# Reshaping a helical minibinder against a NIPSNAP family protein

The starting design was an 81-residue minibinder that laid two helices against a mostly helical patch of a NIPSNAP family protein from Roseobacter.

Target sequence: MITCTVRYEIDPAKLDAFERYARFWLYKIPAMGGTHHGYHMPHEGPNDIAYCHFSFPSLAAYEDYRARMWEDAECLAAYAFATETQCIRRYDRSFTRPVLDGKTPAELGLM

Starting binder sequence: QPDEELLEIFREFAEVLKKLMKKLKKKLKRNGGGDGDDEQLRELLKALREVYKEFVKRMKEYAKEDRKDHDRDERRRRREQ

A model of the two together, with the target as the first chain:
Amino acid sequence: MITCTVRYEIDPAKLDAFERYARFWLYKIPAMGGTHHGYHMPHEGPNDIAYCHFSFPSLAAYEDYRARMWEDAECLAAYAFATETQCIRRYDRSFTRPVLDGKTPAELGLM
Amino acid sequence: QPDEELLEIFREFAEVLKKLMKKLKKKLKRNGGGDGDDEQLRELLKALREVYKEFVKRMKEYAKEDRKDHDRDERRRRREQ
């Protein structure tokens, strides 16, 4: 299992637009074979930094998701929404291996 | 996964798509046509129209599935009474 972490630099005047964008991906990532771990909006600290985390079974599965995303009308609508609202100024992606590897602590015998 | 919150997000996406298509149509009118930027703008506008049509179709299908689930739940409750 591979986890993608996205760090977003957002326009703080457009937090509502970004939250709607985030709610879409909370729905869509599971619909496309991923697992979404959530979005984290700014609260204390920088007023313009958000994070999300989601996983796919492998980097190959993630690459397949990215190809399907660019052919999907719902994903393209979300992209157009982010582009038109300009809610995202910049983002970075990184990939890590999660210790739980898609299991619960109970399934790993840690509870 | 049908709920009112997701449908409201989809409606907002559709409104933004319409706004973007209007902007591109305005640019095409101002430029008059016949240069390379106009051809790229026409291709982008065509692609956005196809995305919009398919997205509206998906919203209608999603709303129809939500209504079917609601009707099934109502019939189940009535039978249990």

All structures and binding outcomes here were computed, and none was measured experimentally.

On the binder's first helix, L6, I9, F10, F13, V16 and L17 covered a largely nonpolar surface that included target F24, Y27, A77, A78 and F81. Around it, binder E5, E12 and K23 formed salt bridges with target R23, R20 and E84, respectively. On the second helix, V51, E54 and F55 lay along target A73, E74, L76 and A77, while binder R58 paired with target E74 close to the like charge of target K28.

Each design was made from, and compared with, the best so far, called the baseline. Replacements always refer to the binder.

## E5D

For predicted binding, E5D was inconsequential. Although shorter than glutamate, the aspartate on the first helix still formed the salt bridge with target R23. The baseline was unchanged.

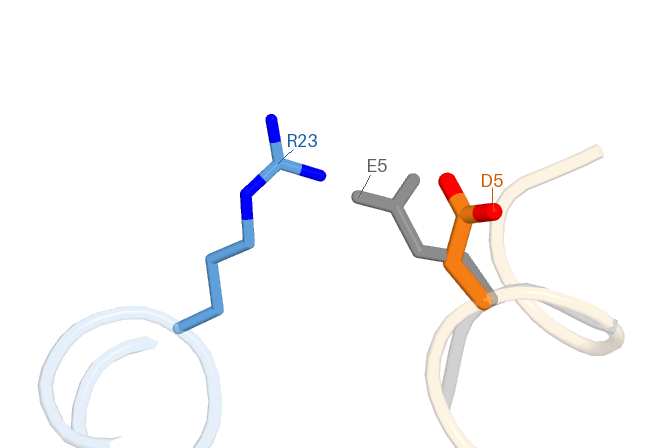
E5D beside target R23, with the old side chain gray, the new one orange and the target's residues blue. Only one of the repeated predictions is pictured each time, with dashes for its possible hydrogen bonds; the text counts only contacts that most of the models share.

## E5D/I9V/K23Q/F55E

With E5D/I9V/K23Q/F55E, predicted affinity fell far below the baseline, and the binder had no reliable placement. The set shortened the side chain resting on target R23, removed the charge paired with target E84, and put an acid where a ring had covered target E74 and A77. Repulsion from that E74 was plausible, but could not be separated from the other changes.

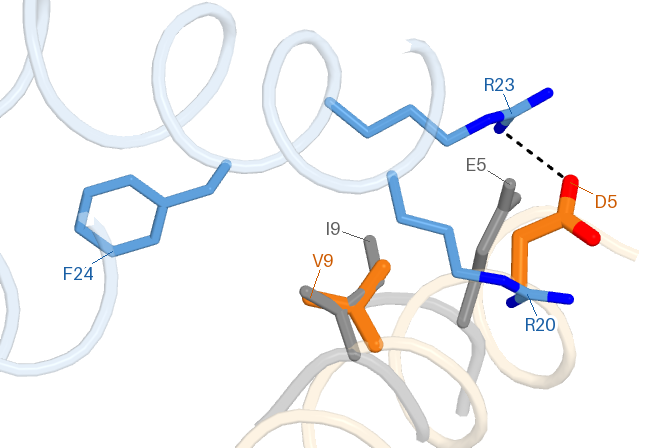
I9V and E5D with target R20, R23 and F24.

## F10L/E12Q/L17V/E54Q

Under F10L/E12Q/L17V/E54Q, expected affinity went down. Binder L10 kept target F24 but exchanged target Y27 for E74, while binder V17 and Q54 retained their predecessors' contacts. Binder Q12 had only a hydrogen bond to target R20 in place of the salt bridge, and no longer touched target F81. That weaker pairing may have contributed, though no replacement was tested alone here.

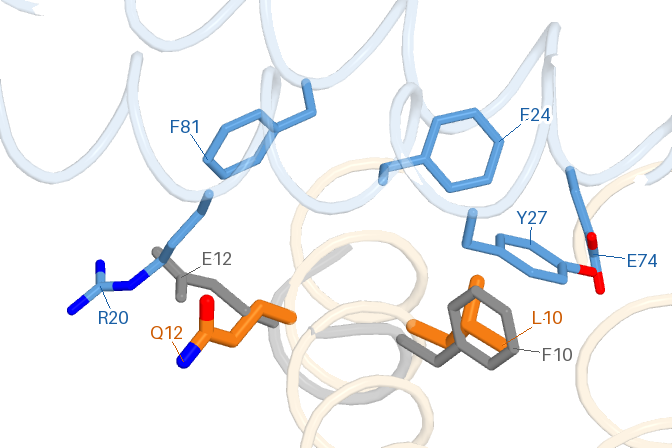
F10L and E12Q with target R20, F24, Y27, E74 and F81.

## E5D/L6Y

When E5D/L6Y was introduced, modelled binding weakened sharply, and no dependable complex emerged. Binder L6 had rested on target Y27. Since E5D alone had been tolerated, the bulkier tyrosine, or its combination with aspartate, probably fitted poorly in this setting.

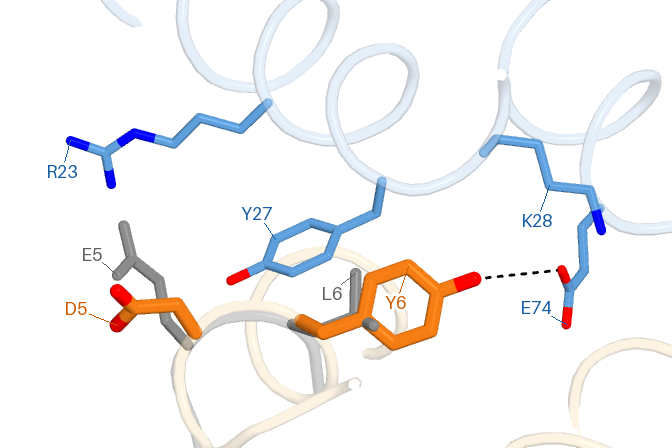
L6Y and E5D with target R23, Y27, K28 and E74.

## F10L

Introducing F10L alone gave tighter predicted binding. The leucine stayed on target F24 and gave up target Y27, and binder E54 left target A73. In return, binder P2 reached target Y27, binder L6 reached target F24, and binder I9 reached target R20. A smaller hydrophobic side chain may have let the first helix settle more closely. This design became the baseline, and it suggested that the earlier loss with F10L involved the accompanying replacements.

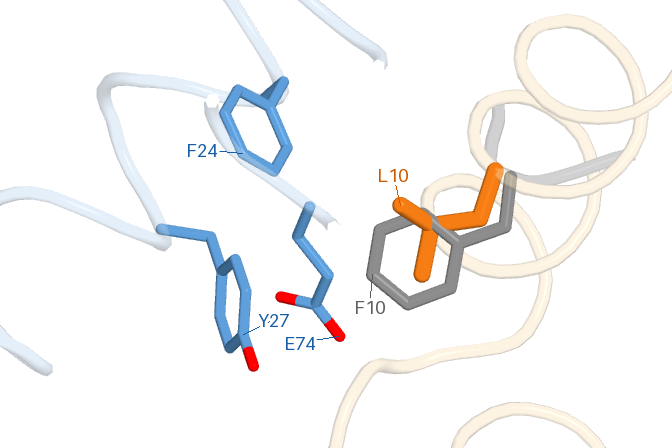
F10L with target F24, Y27 and E74.

## E5D with L10 in place

On the new baseline, E5D again made little difference to predicted binding. The salt bridge with target R23 persisted, and binder E54 regained target A73. Either acid appeared adequate, and the glutamate was kept.

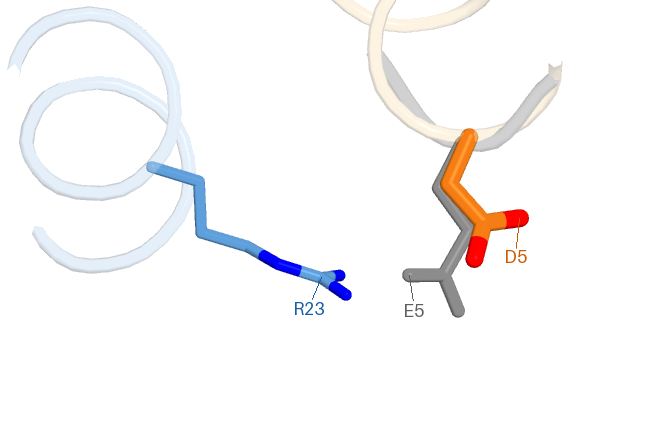
E5D beside target R23.

## L6Y/V16A/D35S/R76D

With L6Y/V16A/D35S/R76D, computed affinity improved, and all four replacements were carried forward. Binder Y6 kept the leucine's contacts with target F24 and Y27 and also reached target E74, forming a hydrogen bond. Binder A16 still touched target F81 and E84, while binder positions 35, in the loop, and 76, on the second helix, made no lasting contact before or after.

Nearby, binder E5 gained packing and a hydrogen bond with target Y27, and binder L10 met target E74. Some packing was lost, between binder P2 and target Y27 and from binder I9 and E12 to target R20. The tyrosine offered the most visible explanation, though it was not isolated. Unlike in E5D/L6Y, it now had E5 and the smaller L10 as neighbors, which may have suited it better.

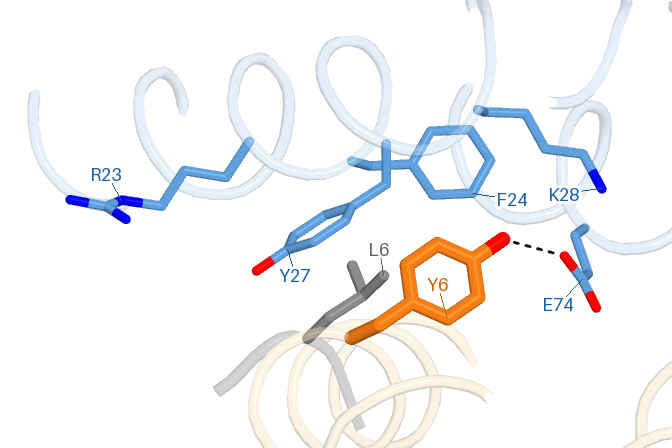
L6Y with target R23, F24, Y27, K28 and E74.

## E8S

Under E8S, expected affinity held steady. Binder E8, on the first helix, had made no persistent contact, whereas the serine formed a hydrogen bond with target R20. Such a bond at the rim competes with water and may be worth little. The replacement was not kept.

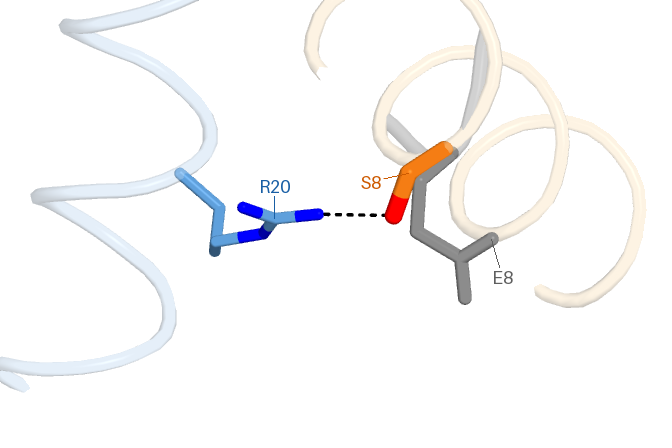
E8S beside target R20.

## I9M/Y62R

When I9M/Y62R was introduced, predicted binding weakened greatly. Binder M9 added target Y27 to the isoleucine's contacts with target R23 and F24, while binder E5 lost its packing on that tyrosine. On the second helix, binder R62 exchanged a hydrogen bond to target E74 for a salt bridge, but brought another positive charge near target K28. Repulsion there, or crowding by the methionine, may have outweighed the new contacts.

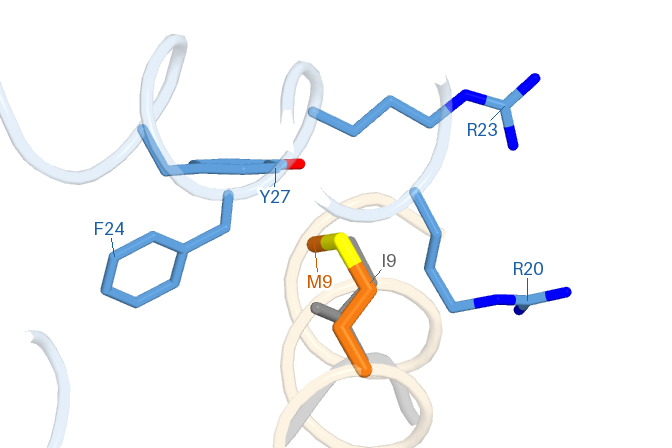
I9M with target R20, R23, F24 and Y27.

## Y6W/R58V

Introducing Y6W/R58V gave much looser modelled binding. Tryptophan still covered target F24 and Y27 but lost target E74, hydrogen bond included. Valine could not keep the arginine's salt bridges with target D72 and E74, and binder E5 also lost its hold on target Y27. The combined loss of polar contacts was a likely cause.

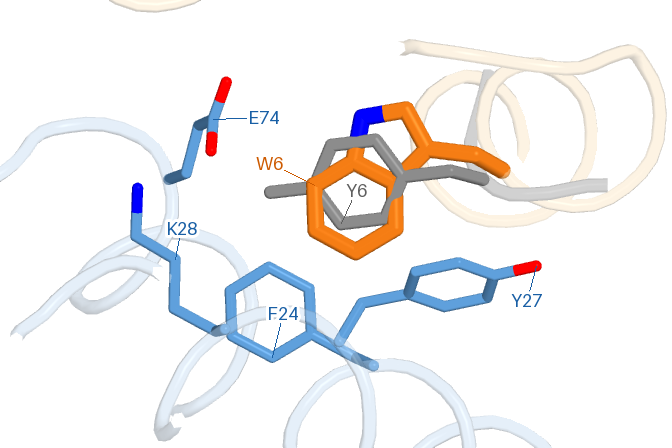
Y6W with target F24, Y27, K28 and E74.

## L10F/L20E

For predicted binding, L10F/L20E was very harmful, leaving the binder's position uncertain. Binder L20 had rested on target A80, T83 and E84, so its replacement put an acid beside an acid. The restored phenylalanine at binder position 10 may also have crowded the neighboring Y6.

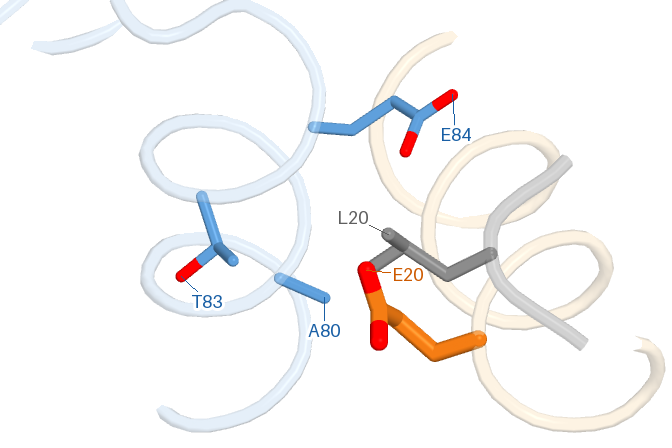
L20E with target A80, T83 and E84.

## Y6T/F13K/L17F/R58A

With Y6T/F13K/L17F/R58A, computed affinity dropped steeply, and no convincing arrangement was found. Binder F13 had sat centrally among target F24, A77, A78 and F81, a poor environment for a charged lysine. The set also enlarged the side chain over target A77 and A80 and removed polar partners of target E74, so several causes were possible.

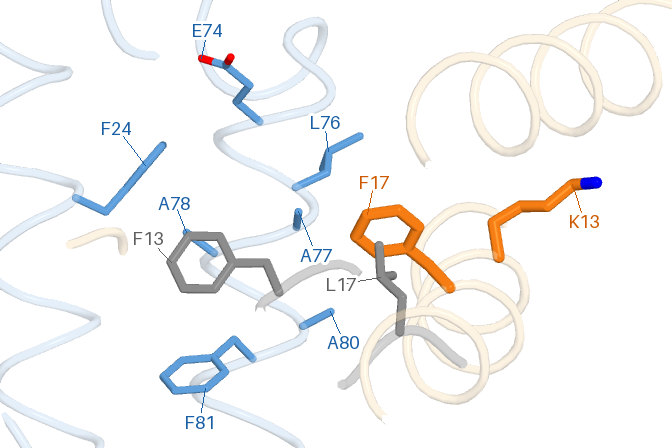
L17F and F13K with target F24, A77, A78, A80 and F81.

## I9W/L10S/F13I/E54P

Under I9W/L10S/F13I/E54P, expected affinity went far down, with no trustworthy binding pose. All three first-helix positions had touched target F24; one became much bulkier, one small and polar, and one lost its ring. Binder E54 had only grazed target A73, but proline could have disrupted the second helix itself.

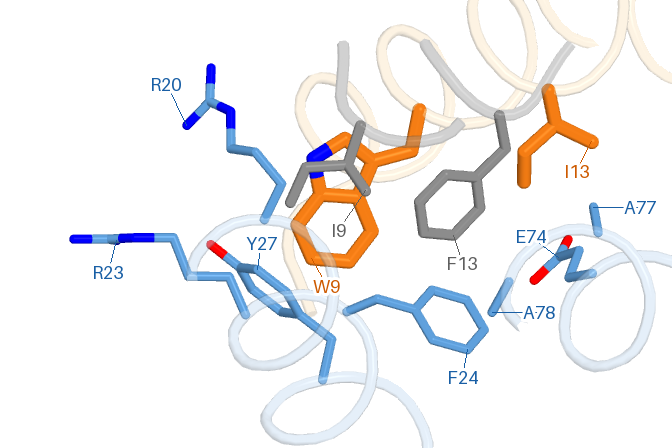
F13I and I9W, laid onto the earlier design's pose, with target R20, R23, F24, Y27, A77 and A78.

## E5Y/L20N

When E5Y/L20N was introduced, predicted binding weakened markedly. Binder Y5 packed against target R23 and formed a hydrogen bond with it, but the salt bridge and the contacts with target Y27 were gone. Binder N20 merely brushed target A80 and E84, where leucine had packed. Both ends of the first helix's contact surface thus appeared to loosen.

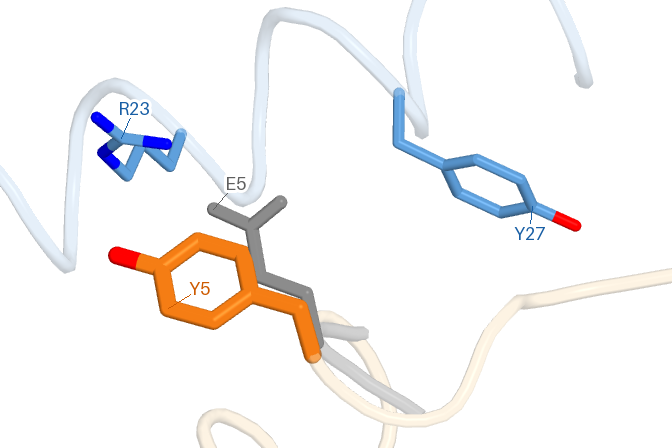
E5Y with target R23 and Y27.

## L20I/F55L

Introducing L20I/F55L gave tighter predicted binding, and the pair entered the baseline. Binder I20 kept target A80 and E84 but released T83, and binder L55 kept target E74 and A77 but released A73. Binder V51 now reached that A73, and binder E12 packed on target R20 again. Both replacements preserved hydrophobic character while changing shape, perhaps allowing a closer fit, but neither could be credited alone.

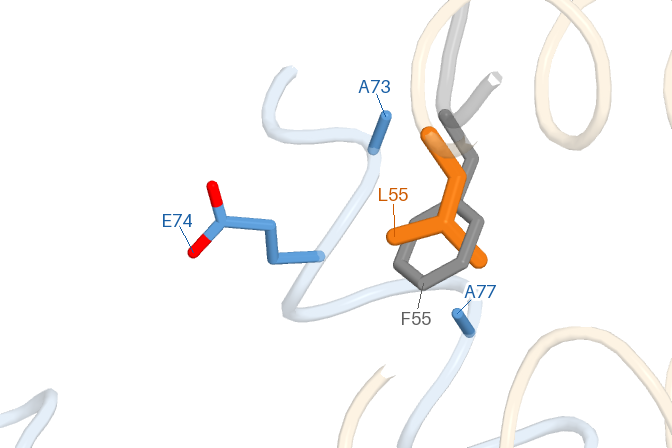
F55L with target A73, E74 and A77.

## R58N

R58N left modelled binding essentially unchanged. Asparagine gave up the salt bridges with target D72 and E74, but formed a hydrogen bond with the latter and removed the positive charge near target K28. These effects may have cancelled, which suggested that the salt bridges were dispensable. The arginine stayed in the baseline.

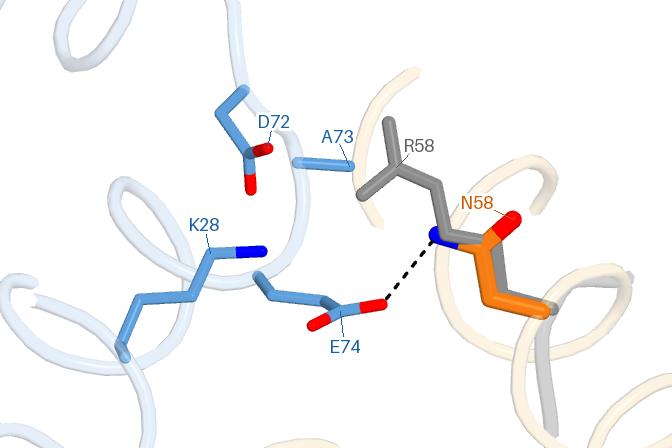
R58N with target K28, D72, A73 and E74.

## A16Y/L17Y

With A16Y/L17Y, predicted affinity diminished. Binder Y16 added target T85 to the alanine's contacts with target F81 and E84, and binder Y17 kept target A77 and A80, while binder K19 lost target E84. The contacts did not clearly explain the decline, though the rings may have been too bulky for this closely packed surface.

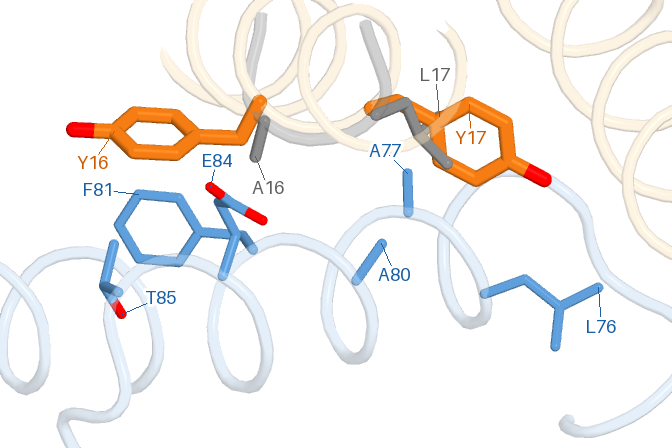
A16Y and L17Y with target A77, A80, F81, E84 and T85.

## L10D/V51K

Under L10D/V51K, computed affinity fell sharply, and the binder could not be placed with confidence. Binder L10 had lain against target F24 and E74, and binder V51 against target A73 and L76. Burying charges at these sites would probably be costly, especially an aspartate next to target E74.

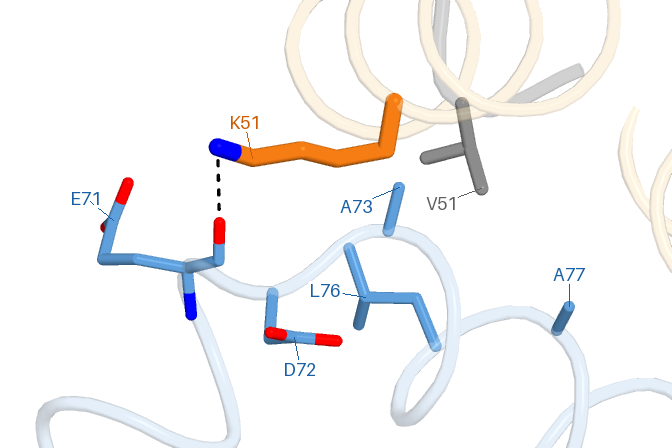
V51K with target E71, D72, A73, L76 and A77.

## E5K/L55R

When E5K/L55R was introduced, expected binding became far weaker, with no well-defined complex. Lysine reversed the charge that had paired with target R23. Arginine replaced the leucine over target E74 and A77, where a possible salt bridge might not repay the loss of nonpolar packing. Either could have been responsible.

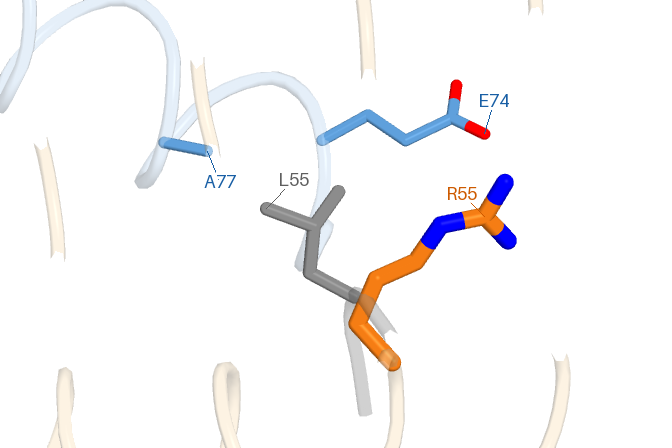
L55R with target E74 and A77.

## The final design

The best design was the one produced by L20I/F55L, which carried L6Y/F10L/V16A/L20I/D35S/F55L/R76D relative to the start. Its predicted binding was far better than that of the starting design, and its interface was modelled with confidence.

Final binder sequence: QPDEEYLEILREFAEALKKIMKKLKKKLKRNGGGSGDDEQLRELLKALREVYKELVKRMKEYAKEDRKDHDRDERDRRREQ

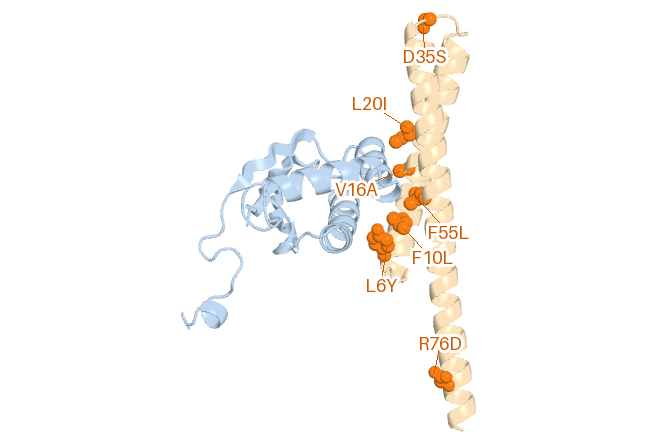
The whole final complex, with the target pale blue, the binder pale orange and side chains that differ from the start as orange spheres.

## What the target wants from a binder

The predictions favored a hydrophobic center of well-matched size. Binder F13 lay among target F24, A77, A78 and F81, and leucine outperformed phenylalanine at binder position 10, over target F24. Compact nonpolar side chains completed the surface: binder I9 against target R20 and R23, binder A16, L17 and I20 along target A77 to E84, and binder V51 and L55 along target A73 to A77. Most of these preferences were inferred from grouped replacements.

Around that center, the predictions favored acids at binder positions 5 and 12, facing target R23 and R20, while binder K23 paired with target E84. Target E74 was well served by hydrogen bonds from binder Y6 and Y62, although Y6 succeeded only in designs that also had L10. Binder position 58 accepted arginine or asparagine, and position 8 glutamate or serine.

The predictions argued against charged or small polar residues in the hydrophobic center, large rings at binder positions 16 and 17 together, and like charges facing target R23, E74 or E84. An added contact did not by itself improve predicted binding, whereas a smaller side chain that kept its hydrophobic character sometimes did.